Side-chain edits to a minibinder against a Chlamydia isomerase

The target was N-(5'-phosphoribosyl)anthranilate isomerase from Chlamydia trachomatis serovar L2: MKVKICGITHPDDAREAAKAGADYIGMIFAKDSRRCVSEEKAKYIVEAIQEGNSEPVGVFPEHSVEEILAITEATGITSIQLSGEDILFKFSQLREHFSIFYVVSVYSNGQPSAALPPMNDAVTVVYDHIGGERGSPFDWKAFSPFQHNNWMLGGGVNLWNIKEGISLLNPRGIDVSSGVERPGILRKDIFLMQALINSAKELSSSTL

The starting design was a 69-residue minibinder: MKRFNVKVVVKTREGEIIAEQYKNVSEEEAEEIVYEVLRKGYLKVTIQVFNLRGKLIMDVRIDREALLR

Folding the sequences together gives this model.
């Protein structure tokens, strides 16, 4: 089971996530995010995990192709997450240059907001909940992923629901942000990260 | 109001023992119990949370000897 920890804002948190076995470390460049990072901070985060097995992922929900190219060149990031209205255009322009995390937004009733364009198995599809309250999941029982096998379950995953999510949906990975933070704290919690990452790895190895 | 039972099992060389047990606690209390157990630093621990009907809601297993490598 692959694990992505998204919204990392500090090199120490990135280092601890990598040590705990996170496969992907997400950094958000959107200025309206409470978890936004500068290019300088992103360089420190990339350096903190460079010798390990974790891959840095730049998250660009609203950026133009030109902005994405500038930020990735400055930071050394080679994996990017795309979302939003222009995703089809950005994907067409960027897919030959980067490893892509392609977001499909899912309504609370479990219905995807859009279909997938043609893509190869190397593209990671991330299903994320929009309109959900306080990082709660969408209706997993009503949800069916598209036929693309390389996909991650996102939106509201935490220690309380990860067992159910894996059992119901059998994703290739999970994408977690607020589920490894203490209430009112935007920094990632070491103990929650260790517990969640270990649960994802253990449950997927024993429930096939 | 959801209620839970929490069971904390520690693995020793001689087998597994129940180190902590909490019955009929609120969801908020169970969240805090789980977090405090995670902070205690048991080397090999399983944290299980059940609803009052006995359904396993959470099954967290930590092996800190593997993490220390």
């Amino acid at each position: 089971m692959k694990v992505k920890i998204c919204g990392i804002t500090h090199p120490d948190d990135a280092r601890e996530a990598a040590k705990a076995g996170a496969d992907y470390i997400g950094m958000i460049f959107a200025k309206d995010s409470r978890r936004c990072v500068s290019e300088e901070k992103a360089k420190y985060i990339v350096e903190a995990i460079q010798e390990g097995n974790s891959e840095p992922v730049g998250v660009f929900p609203e950026h133009s192709v030109e902005e994405i190219l500038a930020i990735t060149e400055a930071t050394g990031i080679t994996s990017i997450q795309l979302s939003g209205e222009d995703i089809l255009f950005k994907f067409s322009q960027l897919r030959e240059h980067f490893s892509i995390f392609y977001v499909v937004s899912v309504y609370s009733n479990g219905q995807p907001s859009a279909a997938l364009p043609p893509m190869n198995d190397a593209v990671t599809v991330v299903y994320d909940h929009i309109g959900g309250e306080r990082g709660s999941p969408f209706d997993w029982k009503a949800f069916s992923p598209f036929q693309h096998n390389n996909w991650m379950l996102g939106g509201g995953v935490n220690l309380w629901n990860i067992k159910e999510g894996i059992s119901l949906l059998n994703p290739r990975g999970i994408d977690v942000s607020s589920g490894v933070e203490r209430p009112g704290i935007l920094r990632k919690d070491i103990f929650l990260m260790q517990a969640l990452i270990n649960s994802a790895k253990e449950l997927s190895s024993s429930t096939l | 109001m959801k209620r839970f039972n929490v069971k904390v099992v520690v693995k020793t060389r001689e087998g597994e023992i129940i180190a902590e047990q909490y019955k009929n606690v609120s969801e908020e209390e169970a969240e805090e119990i789980v977090y405090e157990v995670l902070r205690k630093g048991y080397l090999k621990v399983t944290i299980q949370v059940f609803n009052l009907r006995g359904k396993l809601i959470m099954d967290v297993r930590i092996d800190r000897e593997a993490l220390l490598r």

All structures and effects on binding described here came from a predictive model, and none was measured.

The site combined target helices and loops, which the binder met mainly with its first helix and fourth strand. In one loop, the target's Trp160 was surrounded by binder residues Phe4, Ala30, Glu31, Val49, Ile57 and Met58. A helical patch of the target, formed by Phe191, Leu192 and Ala195, lay against the binder's Tyr35, Leu38, Arg39, Val60 and Ile62. The target's Arg182, Asp189 and Asn198 supplied polar contacts.

The first candidate, E31L, was predicted to leave binding about the same. In the binder's first helix, glutamate and leucine both rested against the target's Trp160, so a more hydrophobic neighbor for the indole apparently added little. A salt bridge also appeared between binder Arg61 and target Glu202, but the starting design remained the running best.

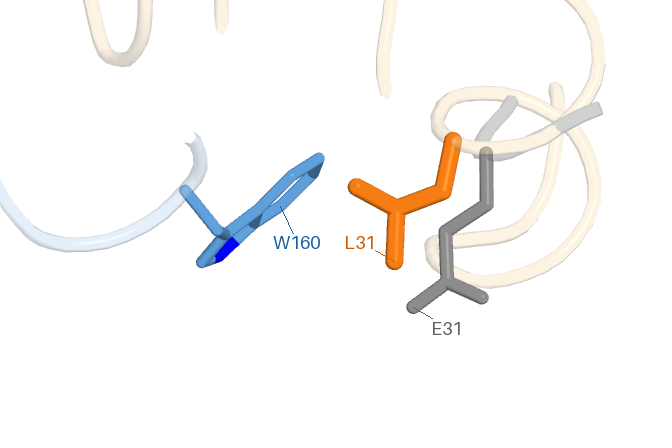
E31L beside the target's Trp160, with the old side chain in gray, the new one in orange and the target in blue. These views use one predicted model apiece and draw its polar contacts as dashes; only those that persist from model to model count as bonds in the text.

V60E, in the fourth strand, was predicted to impair binding severely. Valine had sat against the target's Ala195, whereas glutamate hydrogen-bonded to the target's Asn198, and the binder's Phe4 and Ala30 came away from target Trp160. The new bond probably could not repay the cost of putting a charge in a nonpolar spot.

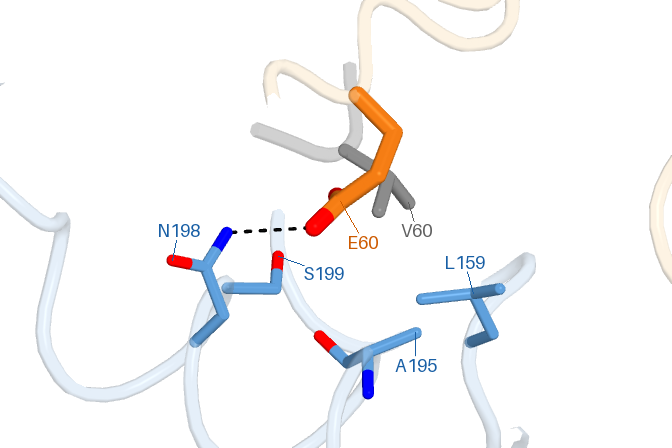
V60E with the target's Leu159, Ala195, Asn198 and Ser199.

Combining Y35A, R39W and I57E made the design far less likely to bind, by the model. The binder could not be placed reliably, leaving only the old contacts to reason from. Alanine removed a ring that had lain against the target's Arg182, Asp189, Phe191 and Leu192, tryptophan added bulk by target Phe191, and glutamate put a charge by target Trp160. Any of these could have contributed.

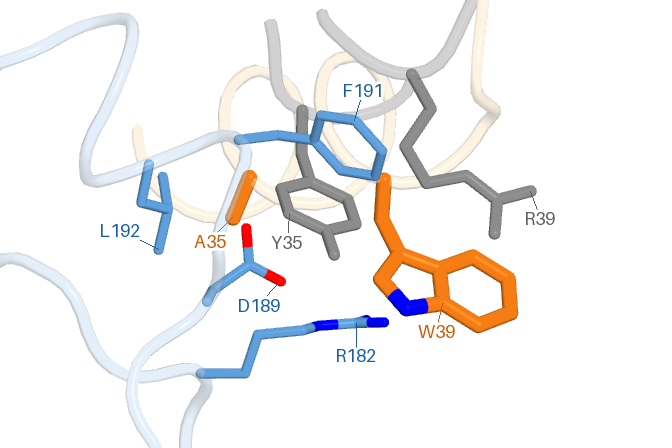
Y35A and R39W with the target's Arg182, Asp189, Phe191 and Leu192.

On its own, R39Y in the first helix was computed to be unfavorable. Tyrosine touched the target's Phe191 just as arginine had, so the contacts did not explain the loss.

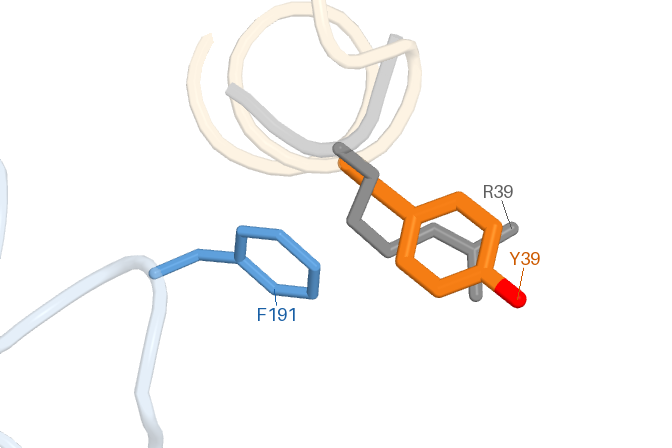
R39Y next to the target's Phe191.

A candidate carrying E32Q, I57W and D59L was predicted to impair binding greatly, and it gave no trustworthy arrangement of the complex. The edits removed the charge that had paired with the target's Arg182, enlarged a side chain against target Trp160, and replaced an aspartate that only grazed target Ser199. Crowding at the tryptophan was plausible, but the effects could not be separated.

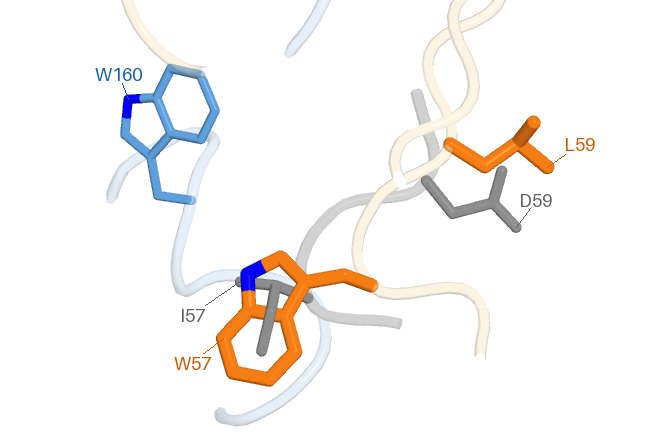
I57W and D59L with the target's Trp160.

With R39K, the design was about as likely to bind as before, by the model. Lysine, also long, flexible and positive, kept the contact with the target's Phe191. New contacts appeared elsewhere, including a hydrogen bond from binder Glu31 to target Trp160, but the edit was not kept.

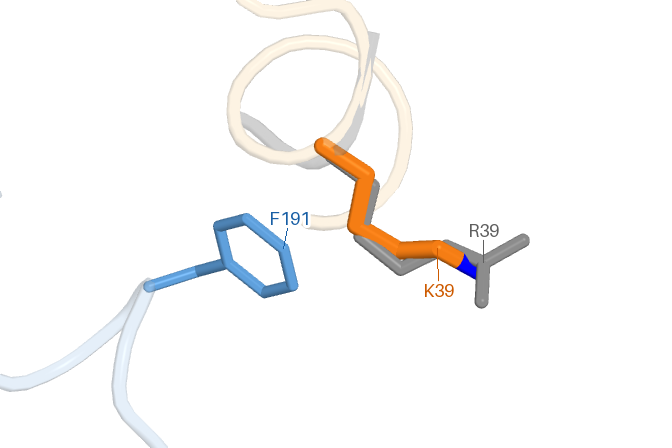
R39K next to the target's Phe191.

E31D was predicted to improve binding, and this candidate became the running best. Aspartate still lay against the target's Trp160 and now hydrogen-bonded to it, presumably at the indole NH. Glutamate had made such a bond in the previous candidate without a net gain, so the advantage may have come from the shorter side chain holding its carboxylate in place with less freedom to lose.

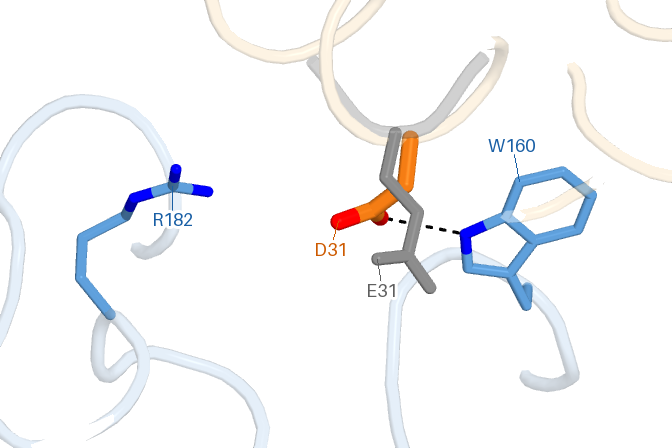
E31D with the target's Trp160 and Arg182.

Tried again with Asp31 in place, R39K was computed to be roughly neutral. Lysine once more took over the contact with the target's Phe191, and the running best retained arginine.

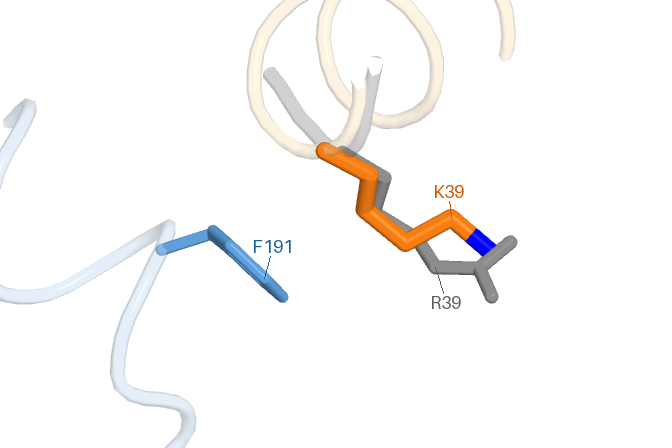
R39K and the target's Phe191.

M58A, in the fourth strand, was computed to be strongly unfavorable. Methionine had spanned the target's Leu159 and Trp160, while alanine reached only the tryptophan. The binder's Glu27 and Ile57 also lost touch with that ring, and its Val60 left target Ala195. Truncation probably hollowed out the hydrophobic center of the interface, and new backbone hydrogen bonds to the target's Asn198 and Ser199 did not compensate.

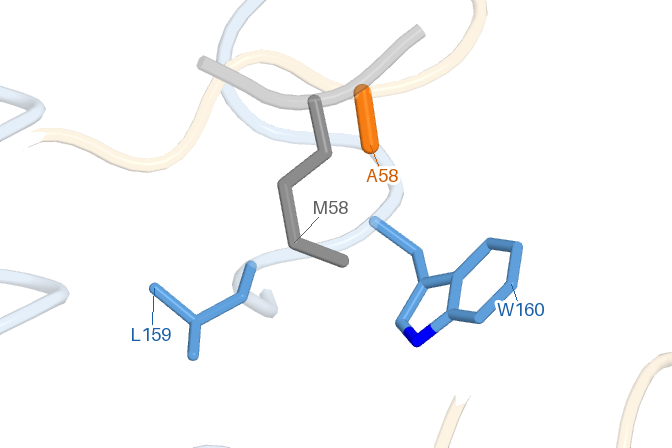
M58A with the target's Leu159 and Trp160.

By the model, L38V in the first helix left the design much less likely to bind. Leucine had reached the target's Phe191 and Ala195, but valine touched only Phe191. The binder's Tyr35 also parted from that phenylalanine, and the backbone of binder Arg61 lost its hydrogen bond to target Asn198. Valine is shorter and less suited to a helix, which may have altered how the binder sat.

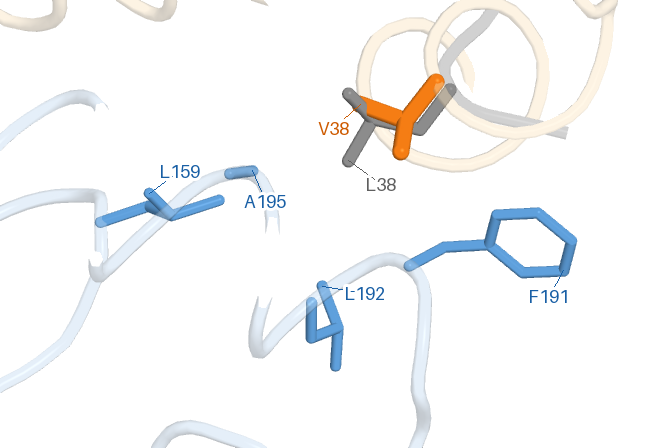
L38V among the target's Leu159, Phe191, Leu192 and Ala195.

R39Y, now on the Asp31 background, was predicted to impair binding. Contact with the target's Phe191 again persisted and offered no explanation. Since lysine was tolerated on both backgrounds, the position seemed to prefer flexibility or positive charge to an aromatic ring.

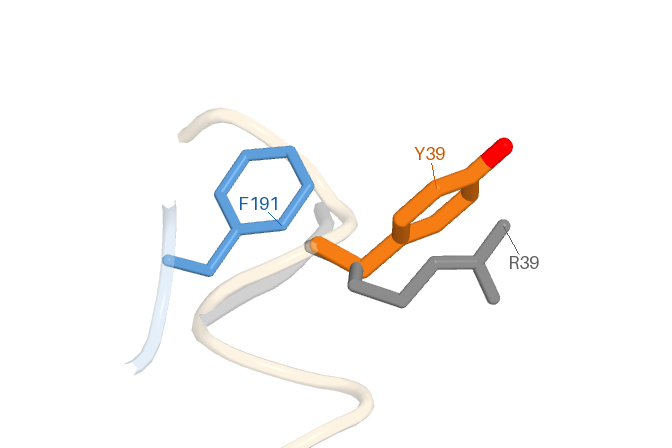
R39Y and the target's Phe191.

Together, Y35R, M58L and V60I were computed to be highly unfavorable. Arginine formed a salt bridge with the target's Asp189 but gave up the tyrosine's broad packing. Binder Leu58 still met the target's Leu159 and Trp160, while binder Ile60 kept target Leu159 and lost target Ala195. Losing the aromatic ring was the most conspicuous change, although no candidate tested it alone.

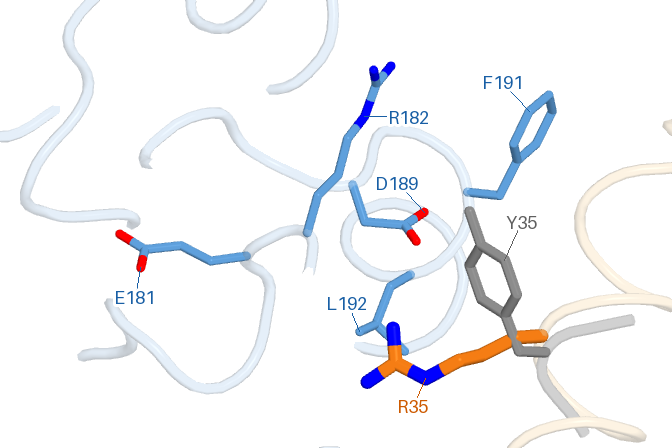
Y35R with the target's Glu181, Arg182, Asp189, Phe191 and Leu192.

The combination of E27K, I62L and A66P was predicted to improve binding slightly, and all three edits were carried forward. In the first helix, lysine leaned on the target's Trp160 as glutamate had. In the fourth strand, leucine met target Asn198 where isoleucine had met target Ala195. Binder position 66, in the second helix, had no lasting contact before or after, and its neighbor Leu67 left target Gln194. The small gain could not be assigned to any one edit.

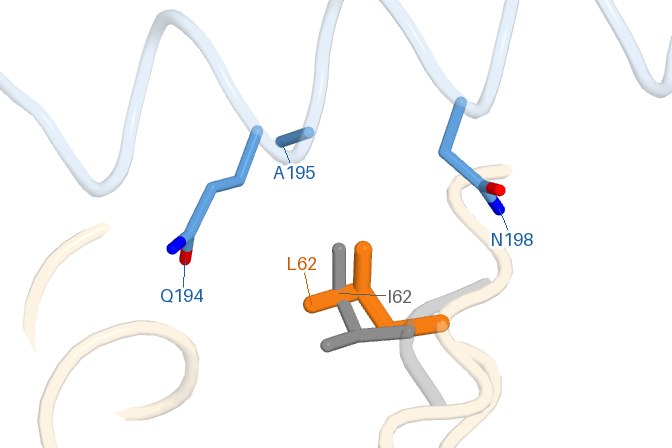
I62L with the target's Gln194, Ala195 and Asn198.

Predicted binding was essentially unchanged by R61Q, which was not kept. This fourth-strand residue hydrogen-bonded to the target's Asn198 through its backbone both before and after, which probably explained why the side chain mattered little.

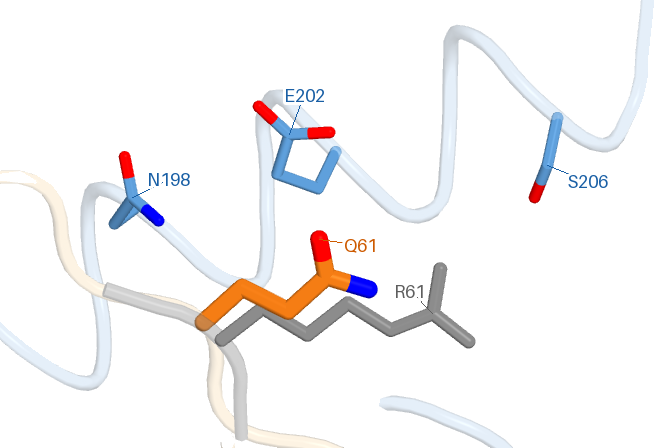
R61Q with the target's Asn198, Glu202 and Ser206.

L38M made the design less likely to bind, by the model. Like valine, methionine held on to the target's Phe191 and lost its Ala195, and binder Leu56 also came off target Lys163. With both a shorter and a longer hydrophobic residue faring worse, leucine's particular shape appeared to matter.

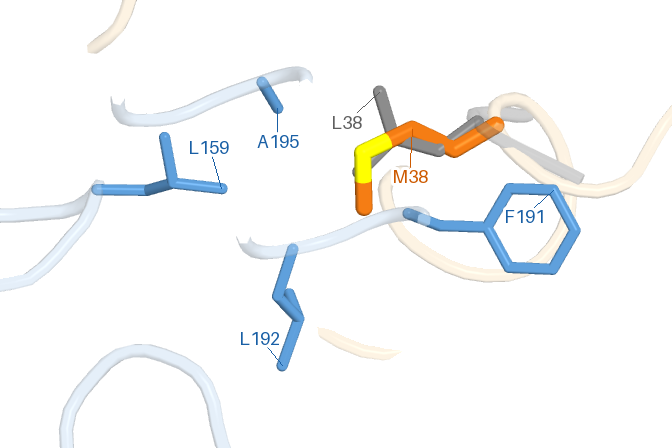
L38M among the target's Leu159, Phe191, Leu192 and Ala195.

E32D, in the first helix, was computed to be slightly favorable and joined the running best. Glutamate had formed a salt bridge with the target's Arg182, whereas aspartate made no persistent contact, and binder Leu38 slipped off target Phe191. These losses did not explain the gain, but they suggested that the salt bridge was dispensable.

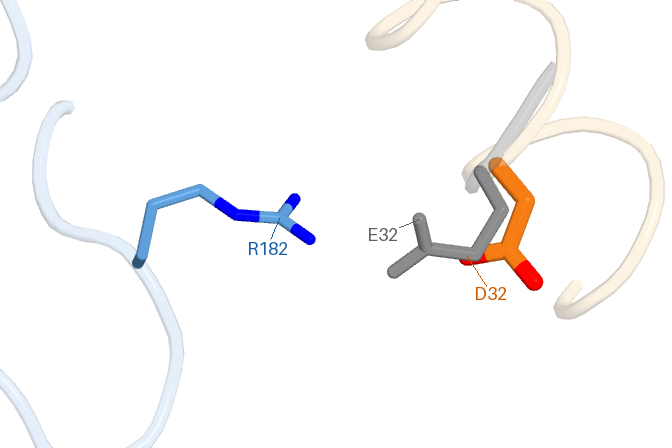
E32D with the target's Arg182.

The best design overall carried E27K, E31D, E32D, I62L and A66P. It had a confidently predicted interface and was far more likely to bind than the start, by the model. Its sequence was: MKRFNVKVVVKTREGEIIAEQYKNVSKEEADDIVYEVLRKGYLKVTIQVFNLRGKLIMDVRLDREPLLR

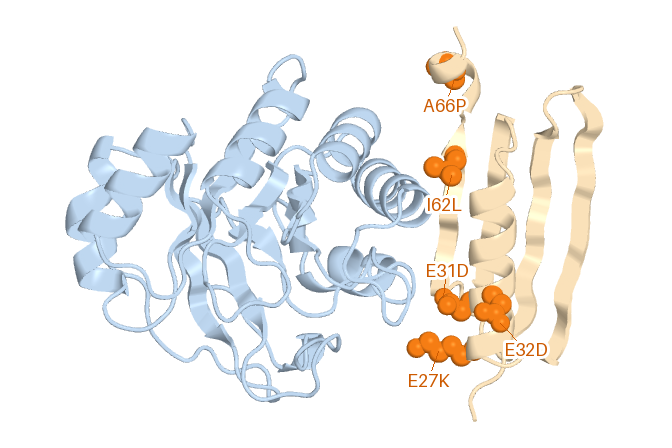
The whole final complex, with the target in pale blue, the binder in pale orange and the side chains that differ from the start as orange spheres.

Overall, the predictions favored a binder that enclosed the target's Trp160 with nonpolar residues, including Phe4, Val49, Ile57 and a side chain at position 58 long enough to reach target Leu159, while a short aspartate at position 31 hydrogen-bonded to the tryptophan. Against the target's Ala195, they favored leucine at binder position 38 and an uncharged valine at 60. The binder's Tyr35 covered the target's Phe191 and Leu192 and bonded to target Asp189, and it looked worth preserving, though it was replaced only alongside other edits. Binder position 39 suited arginine or lysine, position 61 seemed to work through its backbone, and position 32 needed no salt bridge. The predictions disfavored truncating Met58, reshaping Leu38, putting an acid at position 60 or a tyrosine at 39, and, more generally, trading fitted hydrophobic packing for new polar contacts.